User: The target is the phage tail terminator protein from Rhodococcus, and the binder is a 76-residue minibinder. Every structure and every outcome discussed here is computed by a prediction model, and no assay has measured any of it.
Target sequence: MSQTTRSQLRTGLALHLAAAGLARYDESEKYPTGDDPVRPAVFLRAVMPDIPDTAVTISVIDDRRDRDAHNPDLYVRLRFRGAGRSVRAVDDPADAVFNHLHTFEPTADRQRWPGGVNVLTCFRTVSTESTPDTTGRYMRADTYRITLNPGD
Starting binder sequence, the first parent sequence: DERIDEVRRMKRELDKLDGDDYDVRQFSDVLEHILREYDADPERIRVDPQIMESLRRVFRRVVAESRRRARERGDD

Backbone model:
């Protein structure tokens, strides 16, 4: 009956990562306390803001909910940026998120994210090479296929 | 790219299985997505070893389950 919306998915993922200590998320998306190189500031949009230096955007890039009524699929892009001129600054937070999110099995135990988002599996499908932006801050994009279990 | 070629081989093998099998369709969709993303940006898109290990494990399970279901129906 009720399907998880794109907004519910993005918010649920942001809160899930924050609860795990892998990111920081404020619903206002304002981060006046400055940069945290371990916990990227989350923005629920496709465009990377200029500050803070350590950030992650969450966007839905493909929506396949109409192909599977039982376990719909959405593809989510996490675009990371790290501070300074070090590739580790982007790779370390992105890899920590990978270690937390990536499941080895399509039938892995269900995950309950905040906001009523019930996840059956979460696969990282591809990532981009980490390359610097015009000011030397490294960026990378990781794509996750998220299979939902809305019956819960 | 050796890893992307392996993804292509997995996709071809799935195409030989029961196309109505739910797990076959779902995993085929994952592989098609990977190939589509790679084709759009082959210089930057990477399939790293950890992802490949996950894909191989899922592939083996999906194939085994598909063949088991075919045997239960009496197909060979």
What does His33Thr/Arg46Phe/Arg57Ile do? These binder positions sit in helix 2, a loop and helix 3.

Model: The variant is predicted to diminish binding, so the parent sequence stays. In the parent, His33 packs on the target's Tyr75 and Thr125 and hydrogen-bonds to Thr125. Arg46 pairs with Glu129 and Arg57 with Glu105, both by charge. The variant has no reliable modelled pose, so its new contacts are unknown. Losing two positive charges that face acids is a likely cost, but the three mutations can't be separated.

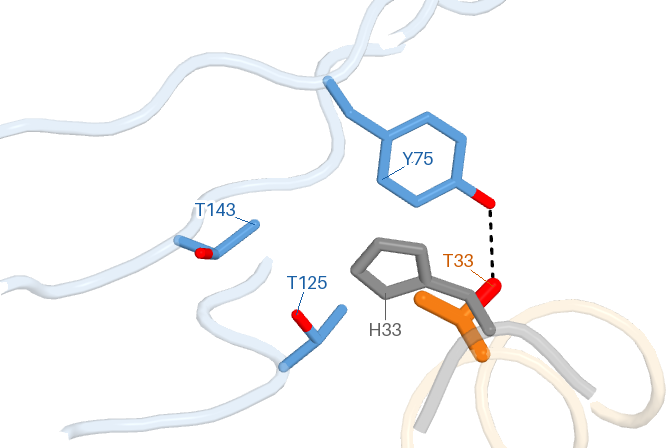
Close-up of His33Thr, with the old side chain in gray, the new one in orange and the target's Tyr75, Thr125 and Thr143 in blue. The close-ups each come from a single predicted structure, whose polar contacts are dashed; the text goes by what most predictions agree on, which may be fewer bonds.

User: What about His33Met by itself?

Model: This mutation is computed to be unfavorable, and the parent sequence is kept. Methionine is flexible and greasy, and it can't replace histidine's hydrogen bond to the target's Thr125. That loss may explain the result, though the variant's own placement is too uncertain to read.

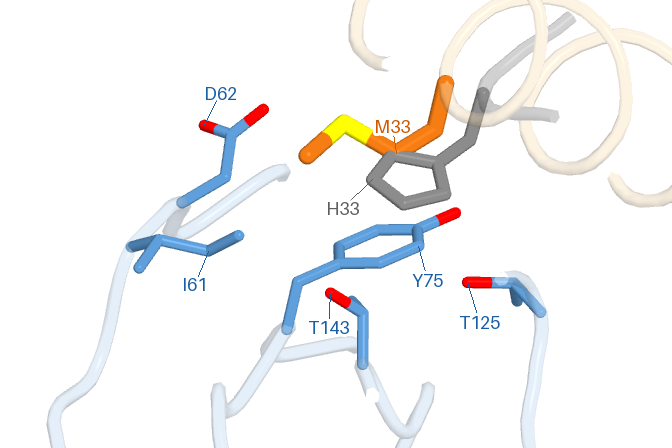
Close-up of His33Met beside the target's Ile61, Asp62, Tyr75, Thr125 and Thr143.

User: Next is Arg44Gln, in the loop between helices 2 and 3.

Model: It is predicted to boost binding, and Gln44 is carried into the new parent sequence. The residue's backbone hydrogen bond to the backbone of the target's Glu129 is the same before and after. Changes appear elsewhere: Asp48 gains a backbone bond with Thr125, while His33 loses its bond to Thr125 and Ser54 its bond to His102. These mixed shifts don't clearly explain the gain.

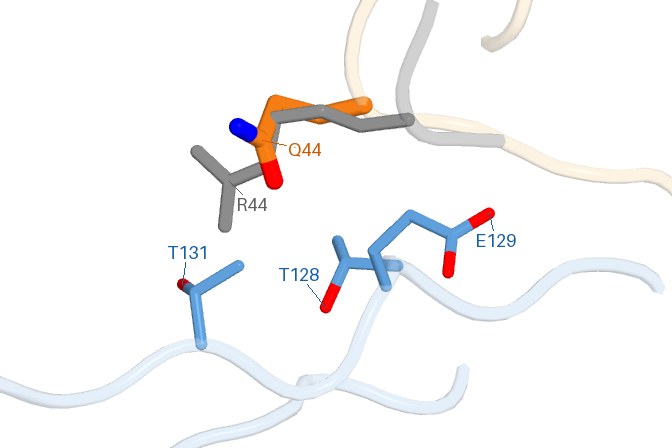
Close-up of Arg44Gln near the target's Thr128, Glu129 and Thr131.

User: Consider Ile34Asn/Val47Gln, one mutation in helix 2 and one in the loop.

Model: The pair is expected to hurt binding badly, so neither mutation is kept. Ile34 packs on the target's Thr125 and Val126, and Val47 lightly touches the same two residues. Both replacements put a polar side chain where a greasy one sat, which probably suits Val126 poorly. No dependable pose shows what the new residues do, or which matters more.

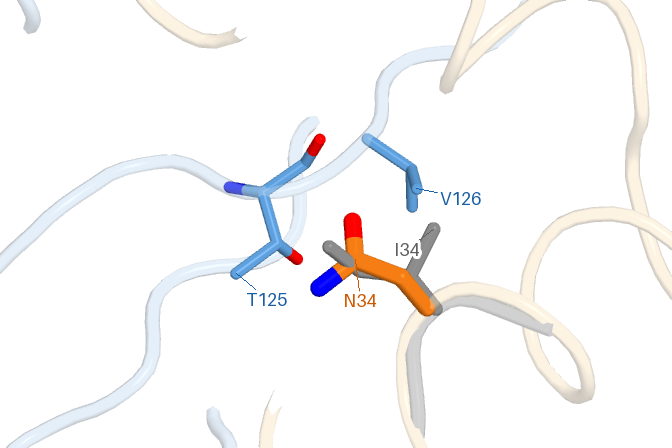
Close-up of Ile34Asn, with the variant laid onto the earlier design's pose, near the target's Thr125 and Val126.

User: How does Asp29Asn/Ile34Leu fare, with both positions in helix 2?

Model: It is computed to be strongly unfavorable, and the parent sequence stands. Asp29 forms a salt bridge with the target's Arg67, and Ile34 packs on Thr125 and Val126. Asparagine is similar in size to aspartate but has no charge, so the lost attraction to arginine is a plausible cause. Leucine's share is unknown, and the variant's pose is unreliable.

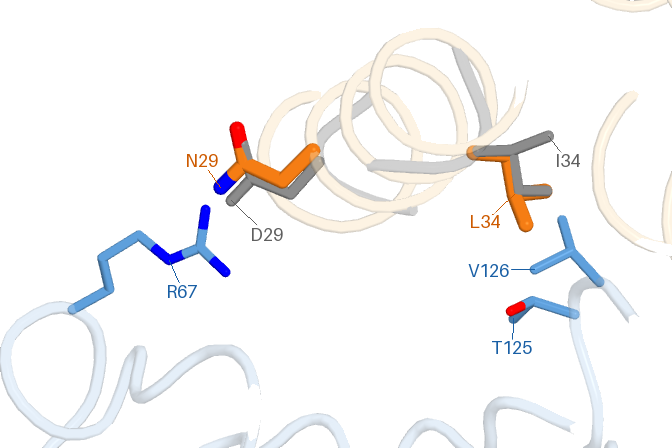
Close-up of Asp29Asn and Ile34Leu, with the variant laid onto the earlier design's pose, near the target's Arg67, Thr125 and Val126.

User: And Glu37Pro, further along helix 2?

Model: The mutation is predicted to diminish binding greatly, so Glu37 remains. It pairs with the target's Arg77, packs on Val126 and hydrogen-bonds to Thr143. Proline has no charge to offer Arg77 and tends to disrupt a helix when placed well inside it. Either effect could be responsible; the model gives no trustworthy pose to decide.

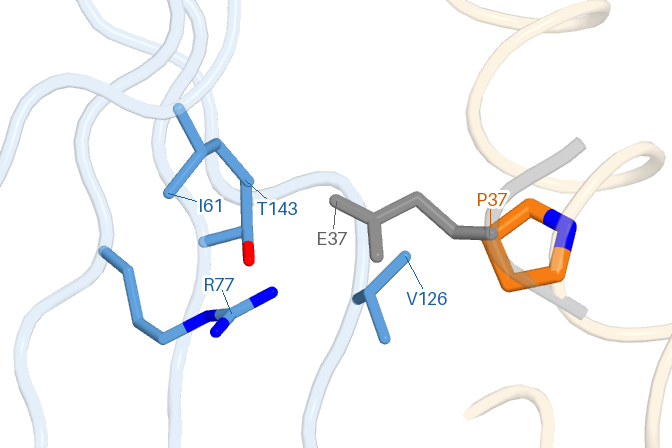
Close-up of Glu37Pro near the target's Ile61, Arg77, Val126 and Thr143.

User: Then Arg25Ala/Ile45Val, in helix 2 and the loop?

Model: Together they are expected to help, and both enter the parent sequence. Position 25 has no lasting contact with the target before or after. Position 45 packs on the target's Val126 either way, as valine is simply a smaller greasy side chain. The contacts therefore don't explain the improvement, and neither mutation can claim it.

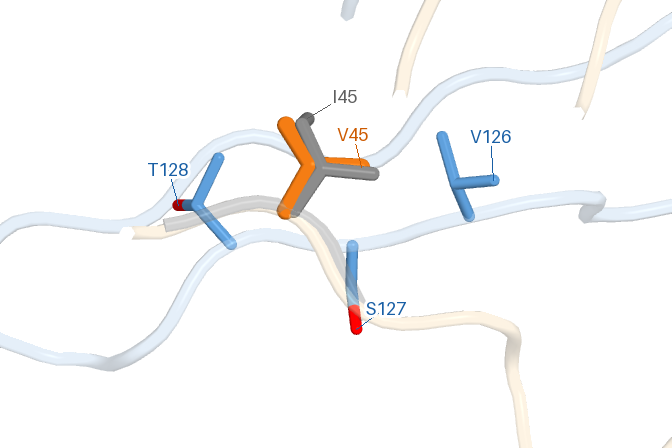
Close-up of Ile45Val near the target's Val126, Ser127 and Thr128.

User: What follows from Val30Met in helix 2?

Model: In this parent sequence it is computed to be unfavorable, and Val30 stays. The longer methionine still packs on the target's Phe123 and Arg145 and adds Thr125. Nearby, however, Asp29 loses its salt bridge with Arg145, and Asp48 loses its backbone bond with Thr125. The extra bulk may gain its own contact at its neighbors' expense.

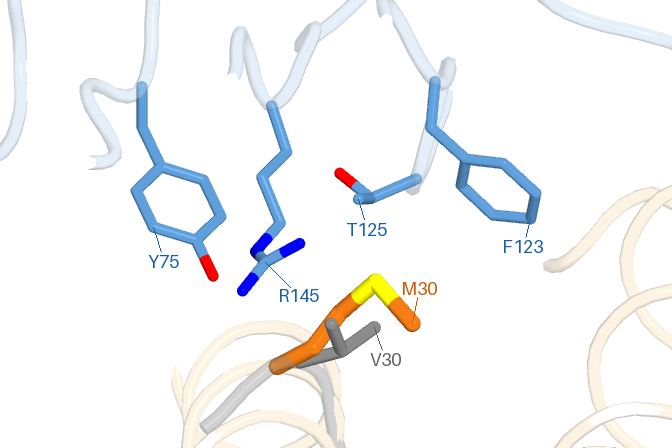
Close-up of Val30Met near the target's Tyr75, Phe123, Thr125 and Arg145.

User: Try Gln26Leu/Asp29Glu, again in helix 2.

Model: The variant is predicted to leave binding about the same, so the parent sequence is unchanged. Gln26 hydrogen-bonds to the target's Arg67, whereas Leu26 only packs against it. Glu29 keeps Asp29's salt bridges with Arg64 and Arg145 and its hydrogen bond to Tyr75, but comes close to Asp62, which is also negative. Keeping the acidic charge at 29 probably preserves much of the interaction.

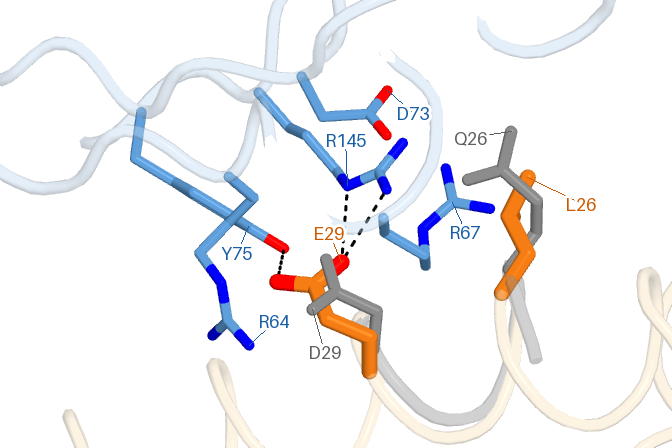
Close-up of Gln26Leu and Asp29Glu near the target's Arg64, Arg67, Asp73, Tyr75 and Arg145.

User: What if both acids go, as in Asp29Trp/Glu37Leu?

Model: That is expected to hurt binding severely, and both acids are retained. Asp29 pairs with the target's Arg64 and Arg145, and Glu37 with Arg77. Tryptophan and leucine can't form those salt bridges, a likely reason for the drop. The pose is too uncertain to show what replaces them, or to divide the blame.

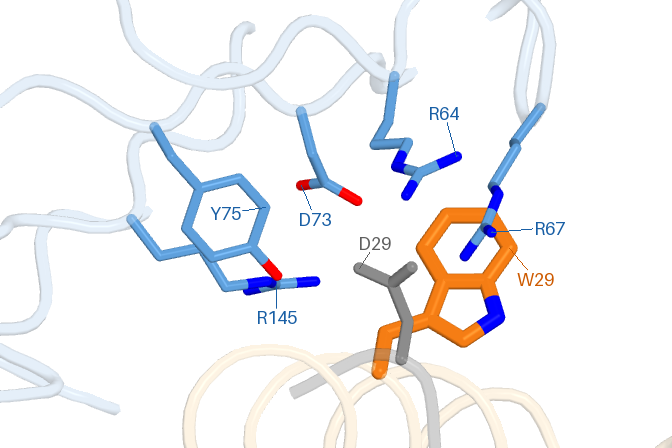
Close-up of Asp29Trp near the target's Arg64, Arg67, Asp73, Tyr75 and Arg145.

User: Now Gln26Trp/Asp29Met/Val45Phe, two helix 2 mutations and one in the loop.

Model: This variant is computed to be highly unfavorable, so none of its mutations is adopted. It removes Gln26's hydrogen bond to the target's Arg67 and Asp29's charge pairing with Arg64 and Arg145. It also puts a much larger ring where Val45 packs on Val126. Lost polarity and added bulk are both plausible causes, but no confident pose separates them.

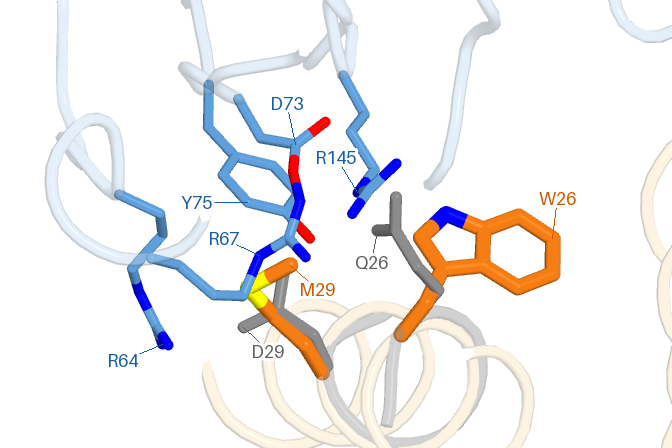
Close-up of Gln26Trp and Asp29Met, with the variant laid onto the earlier design's pose, near the target's Arg64, Arg67, Asp73, Tyr75 and Arg145.

User: How about Ile51Leu, near the start of helix 3?

Model: Predicted binding is essentially unchanged, and Ile51 stays in the parent sequence. Isoleucine packs on the target's His102 and Thr125; leucine keeps Thr125 and trades His102 for Phe104 and Phe123. His33 also regains a hydrogen bond to Thr125. One greasy side chain replaces another of equal size, which fits the small effect.

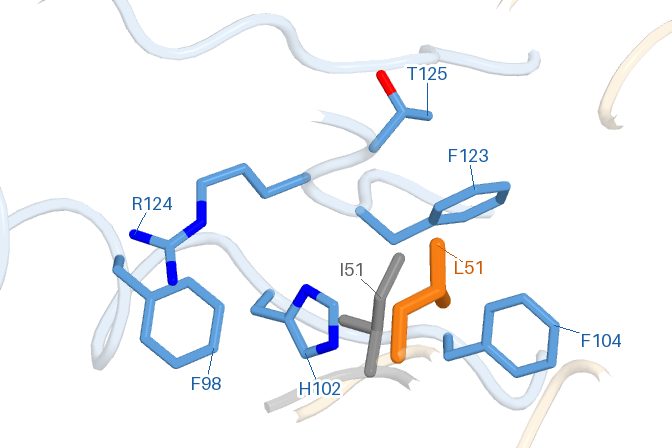
Close-up of Ile51Leu near the target's Phe98, His102, Phe104, Phe123, Arg124 and Thr125.

User: And Ile51Leu joined by Glu37Tyr and Gln50Glu?

Model: The combination is predicted to diminish binding sharply, so the parent sequence holds. Tyr37 still packs on the target's Val126 but loses the salt bridge with Arg77, and Glu50 still packs on Phe98. The binder also shifts, costing Arg46 its salt bridge with Glu129 and Tyr22 its hydrogen bond to Asp68. Since Ile51Leu alone is nearly neutral, the harm probably involves the other two mutations; the lost charge at 37 is one candidate.

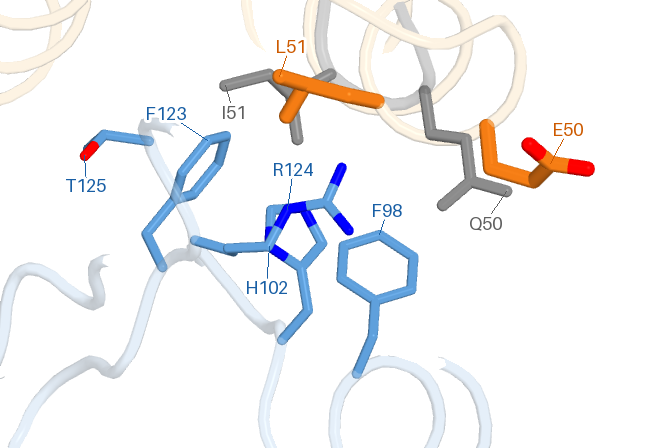
Close-up of Gln50Glu and Ile51Leu near the target's Phe98, His102, Phe123, Arg124 and Thr125.

User: What does Tyr22Leu/Ser54Ala do, in helices 2 and 3?

Model: It is expected to hurt binding a great deal, and neither mutation is kept. Tyr22 hydrogen-bonds to the target's Asp68, while Leu22 has no lasting contact. Ala54 still packs on Phe104, as Ser54 does. Losing a polar partner for Asp68 may matter, although Gln26 picks up a bond to that residue, and the pair can't be untangled.

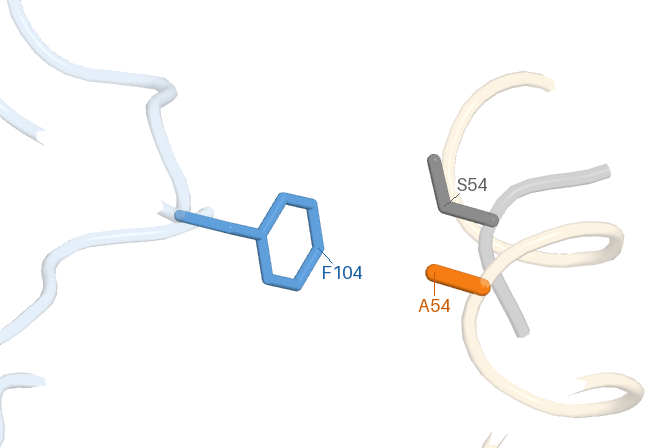
Close-up of Ser54Ala near the target's Phe104.

User: Next, Val47Asn/Asp48Gln, side by side in the loop.

Model: The variant is computed to be very unfavorable, so Val47 and Asp48 remain. Asp48 has a salt bridge with the target's Arg124 and a backbone bond with Thr125. Gln48, being neutral, can't keep that salt bridge, and it only grazes Phe123 and Arg145 in a different overall pose. The lost charge is a reasonable suspect, but Val47Asn may contribute.

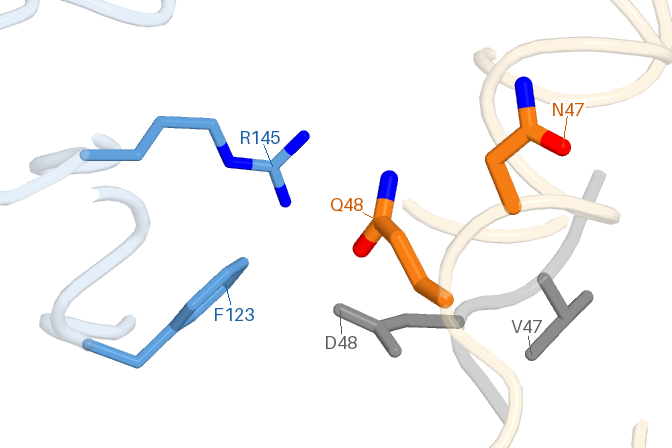
Close-up of Val47Asn and Asp48Gln, with the old binder laid onto the new pose, near the target's Phe123 and Arg145.

User: Would Ile51Pro act differently from Ile51Leu?

Model: Yes: it is predicted to boost binding, and Pro51 joins the parent sequence. It packs on the target's Phe98 and Arg124 instead of His102 and Thr125. Ser54 gains a hydrogen bond to His102, while Asp48 loses its backbone bond with Thr125. Proline is often tolerated in a helix's first turn, which may be why it is acceptable here.

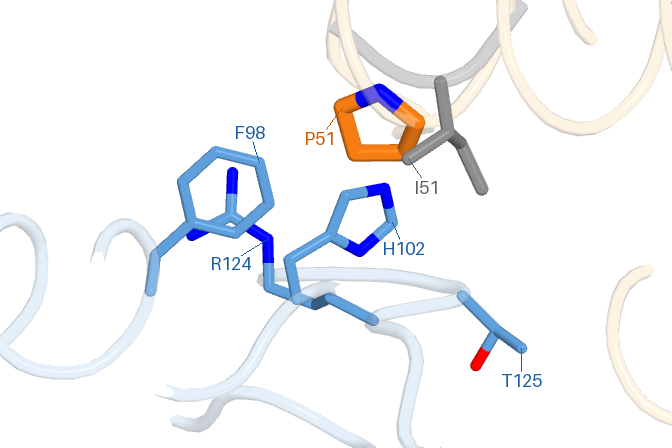
Close-up of Ile51Pro near the target's Phe98, His102, Arg124 and Thr125.

User: Take Gln26Lys/Val58Ile, in helices 2 and 3.

Model: The pair is expected to help, and both mutations are carried forward. Gln26 hydrogen-bonds to the target's Asp73 and Arg145. Lys26 instead forms salt bridges with Asp68 and Asp73 and bonds to the backbone of Asn71. A positive charge suits those acids, a likely benefit. Position 58 has little contact before and no lasting one after, yet its share remains untested.

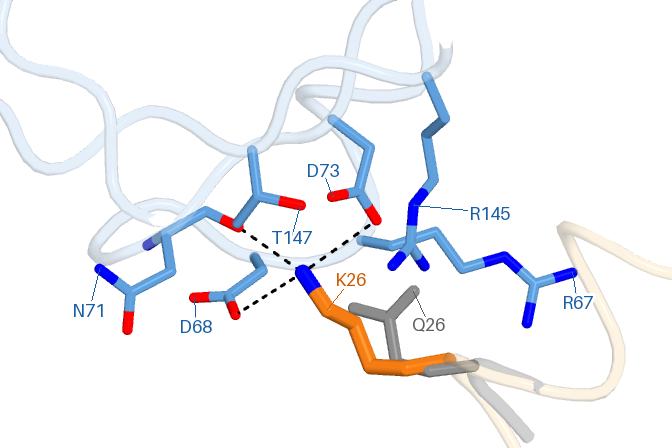
Close-up of Gln26Lys near the target's Arg67, Asp68, Asn71, Asp73, Arg145 and Thr147.

User: With those in place, what does Pro51Ile do?

Model: Restoring isoleucine is computed to be strongly unfavorable, so Pro51 stays. Ile51 regains packing on the target's His102 and Thr125, and Asp48 recovers its backbone bond with Thr125. Ser54 loses its hydrogen bond to His102. On contacts alone, such a large drop isn't explained, but it agrees with the earlier gain from proline.

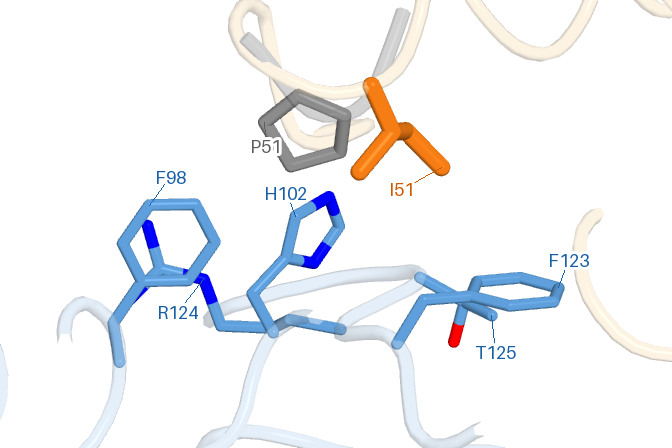
Close-up of Pro51Ile near the target's Phe98, His102, Phe123, Arg124 and Thr125.

User: Consider Val30Met/Gln50Arg/Arg57Lys, which brings back methionine at 30.

Model: This variant is predicted to improve binding, and all three mutations are accepted. Met30 packs on the target's Phe123, Thr125 and Arg145. Arg50 keeps its packing on Phe98 and adds a hydrogen bond to Asn99, where its longer polar side chain may help. Lys57 gives up a salt bridge with Glu105 and packs on Phe104. Val30Met alone is unfavorable in an earlier parent sequence, so its effect may depend on context.

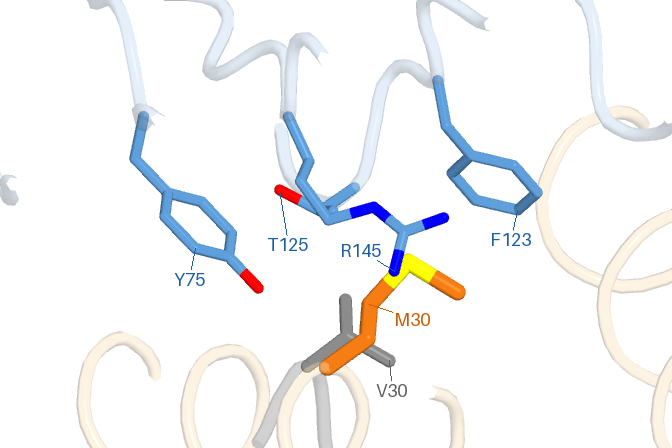
Close-up of Val30Met near the target's Tyr75, Phe123, Thr125 and Arg145.

User: Which sequence is the overall best, and how does it compare with the start?

Model: It is this latest parent sequence, predicted to bind far better than the starting one.
Final binder sequence: DERIDEVRRMKRELDKLDGDDYDVAKFSDMLEHILREYDADPEQVRVDPRPMESLRKIFRRVVAESRRRARERGDD

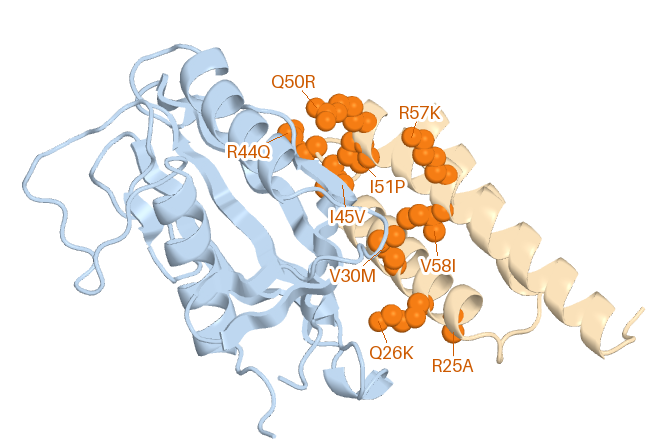
The whole final complex, with the target in pale blue, the binder in pale orange and the side chains that differ from the start as orange spheres.

User: What does this target want from a binder?

Model: The predictions favor matching charge along helix 2. Keep an acid at 29 for the target's arginines, and Glu37 for Arg77; every neutral replacement tried there is unfavorable, though only Glu37Pro is tested alone. Lysine at 26 suits Asp68 and Asp73, and Tyr22 also serves Asp68. Keep His33, which bonds to Asp62 in the final model.

Between these polar contacts, the greasy Ile34 and Val45 cover Val126. Avoid a polar side chain at 34, and be wary of even leucine there, though both were tested only in pairs. Met30 is favored only alongside other mutations.

In the loop, residues 44 and 46 bond through their backbones to Glu129 and Ser127, and glutamine is favored at 44. Asp48 should stay acidic for Arg124.

In helix 3, proline at 51 has the clearest support, from both its introduction and its reversal. Around it, Arg50 reaches Asn99, Ser54 bonds to His102, and Lys57 and Ile58 pack on Phe104. The gains at 50, 57 and 58 came in combinations, so their separate worth remains open.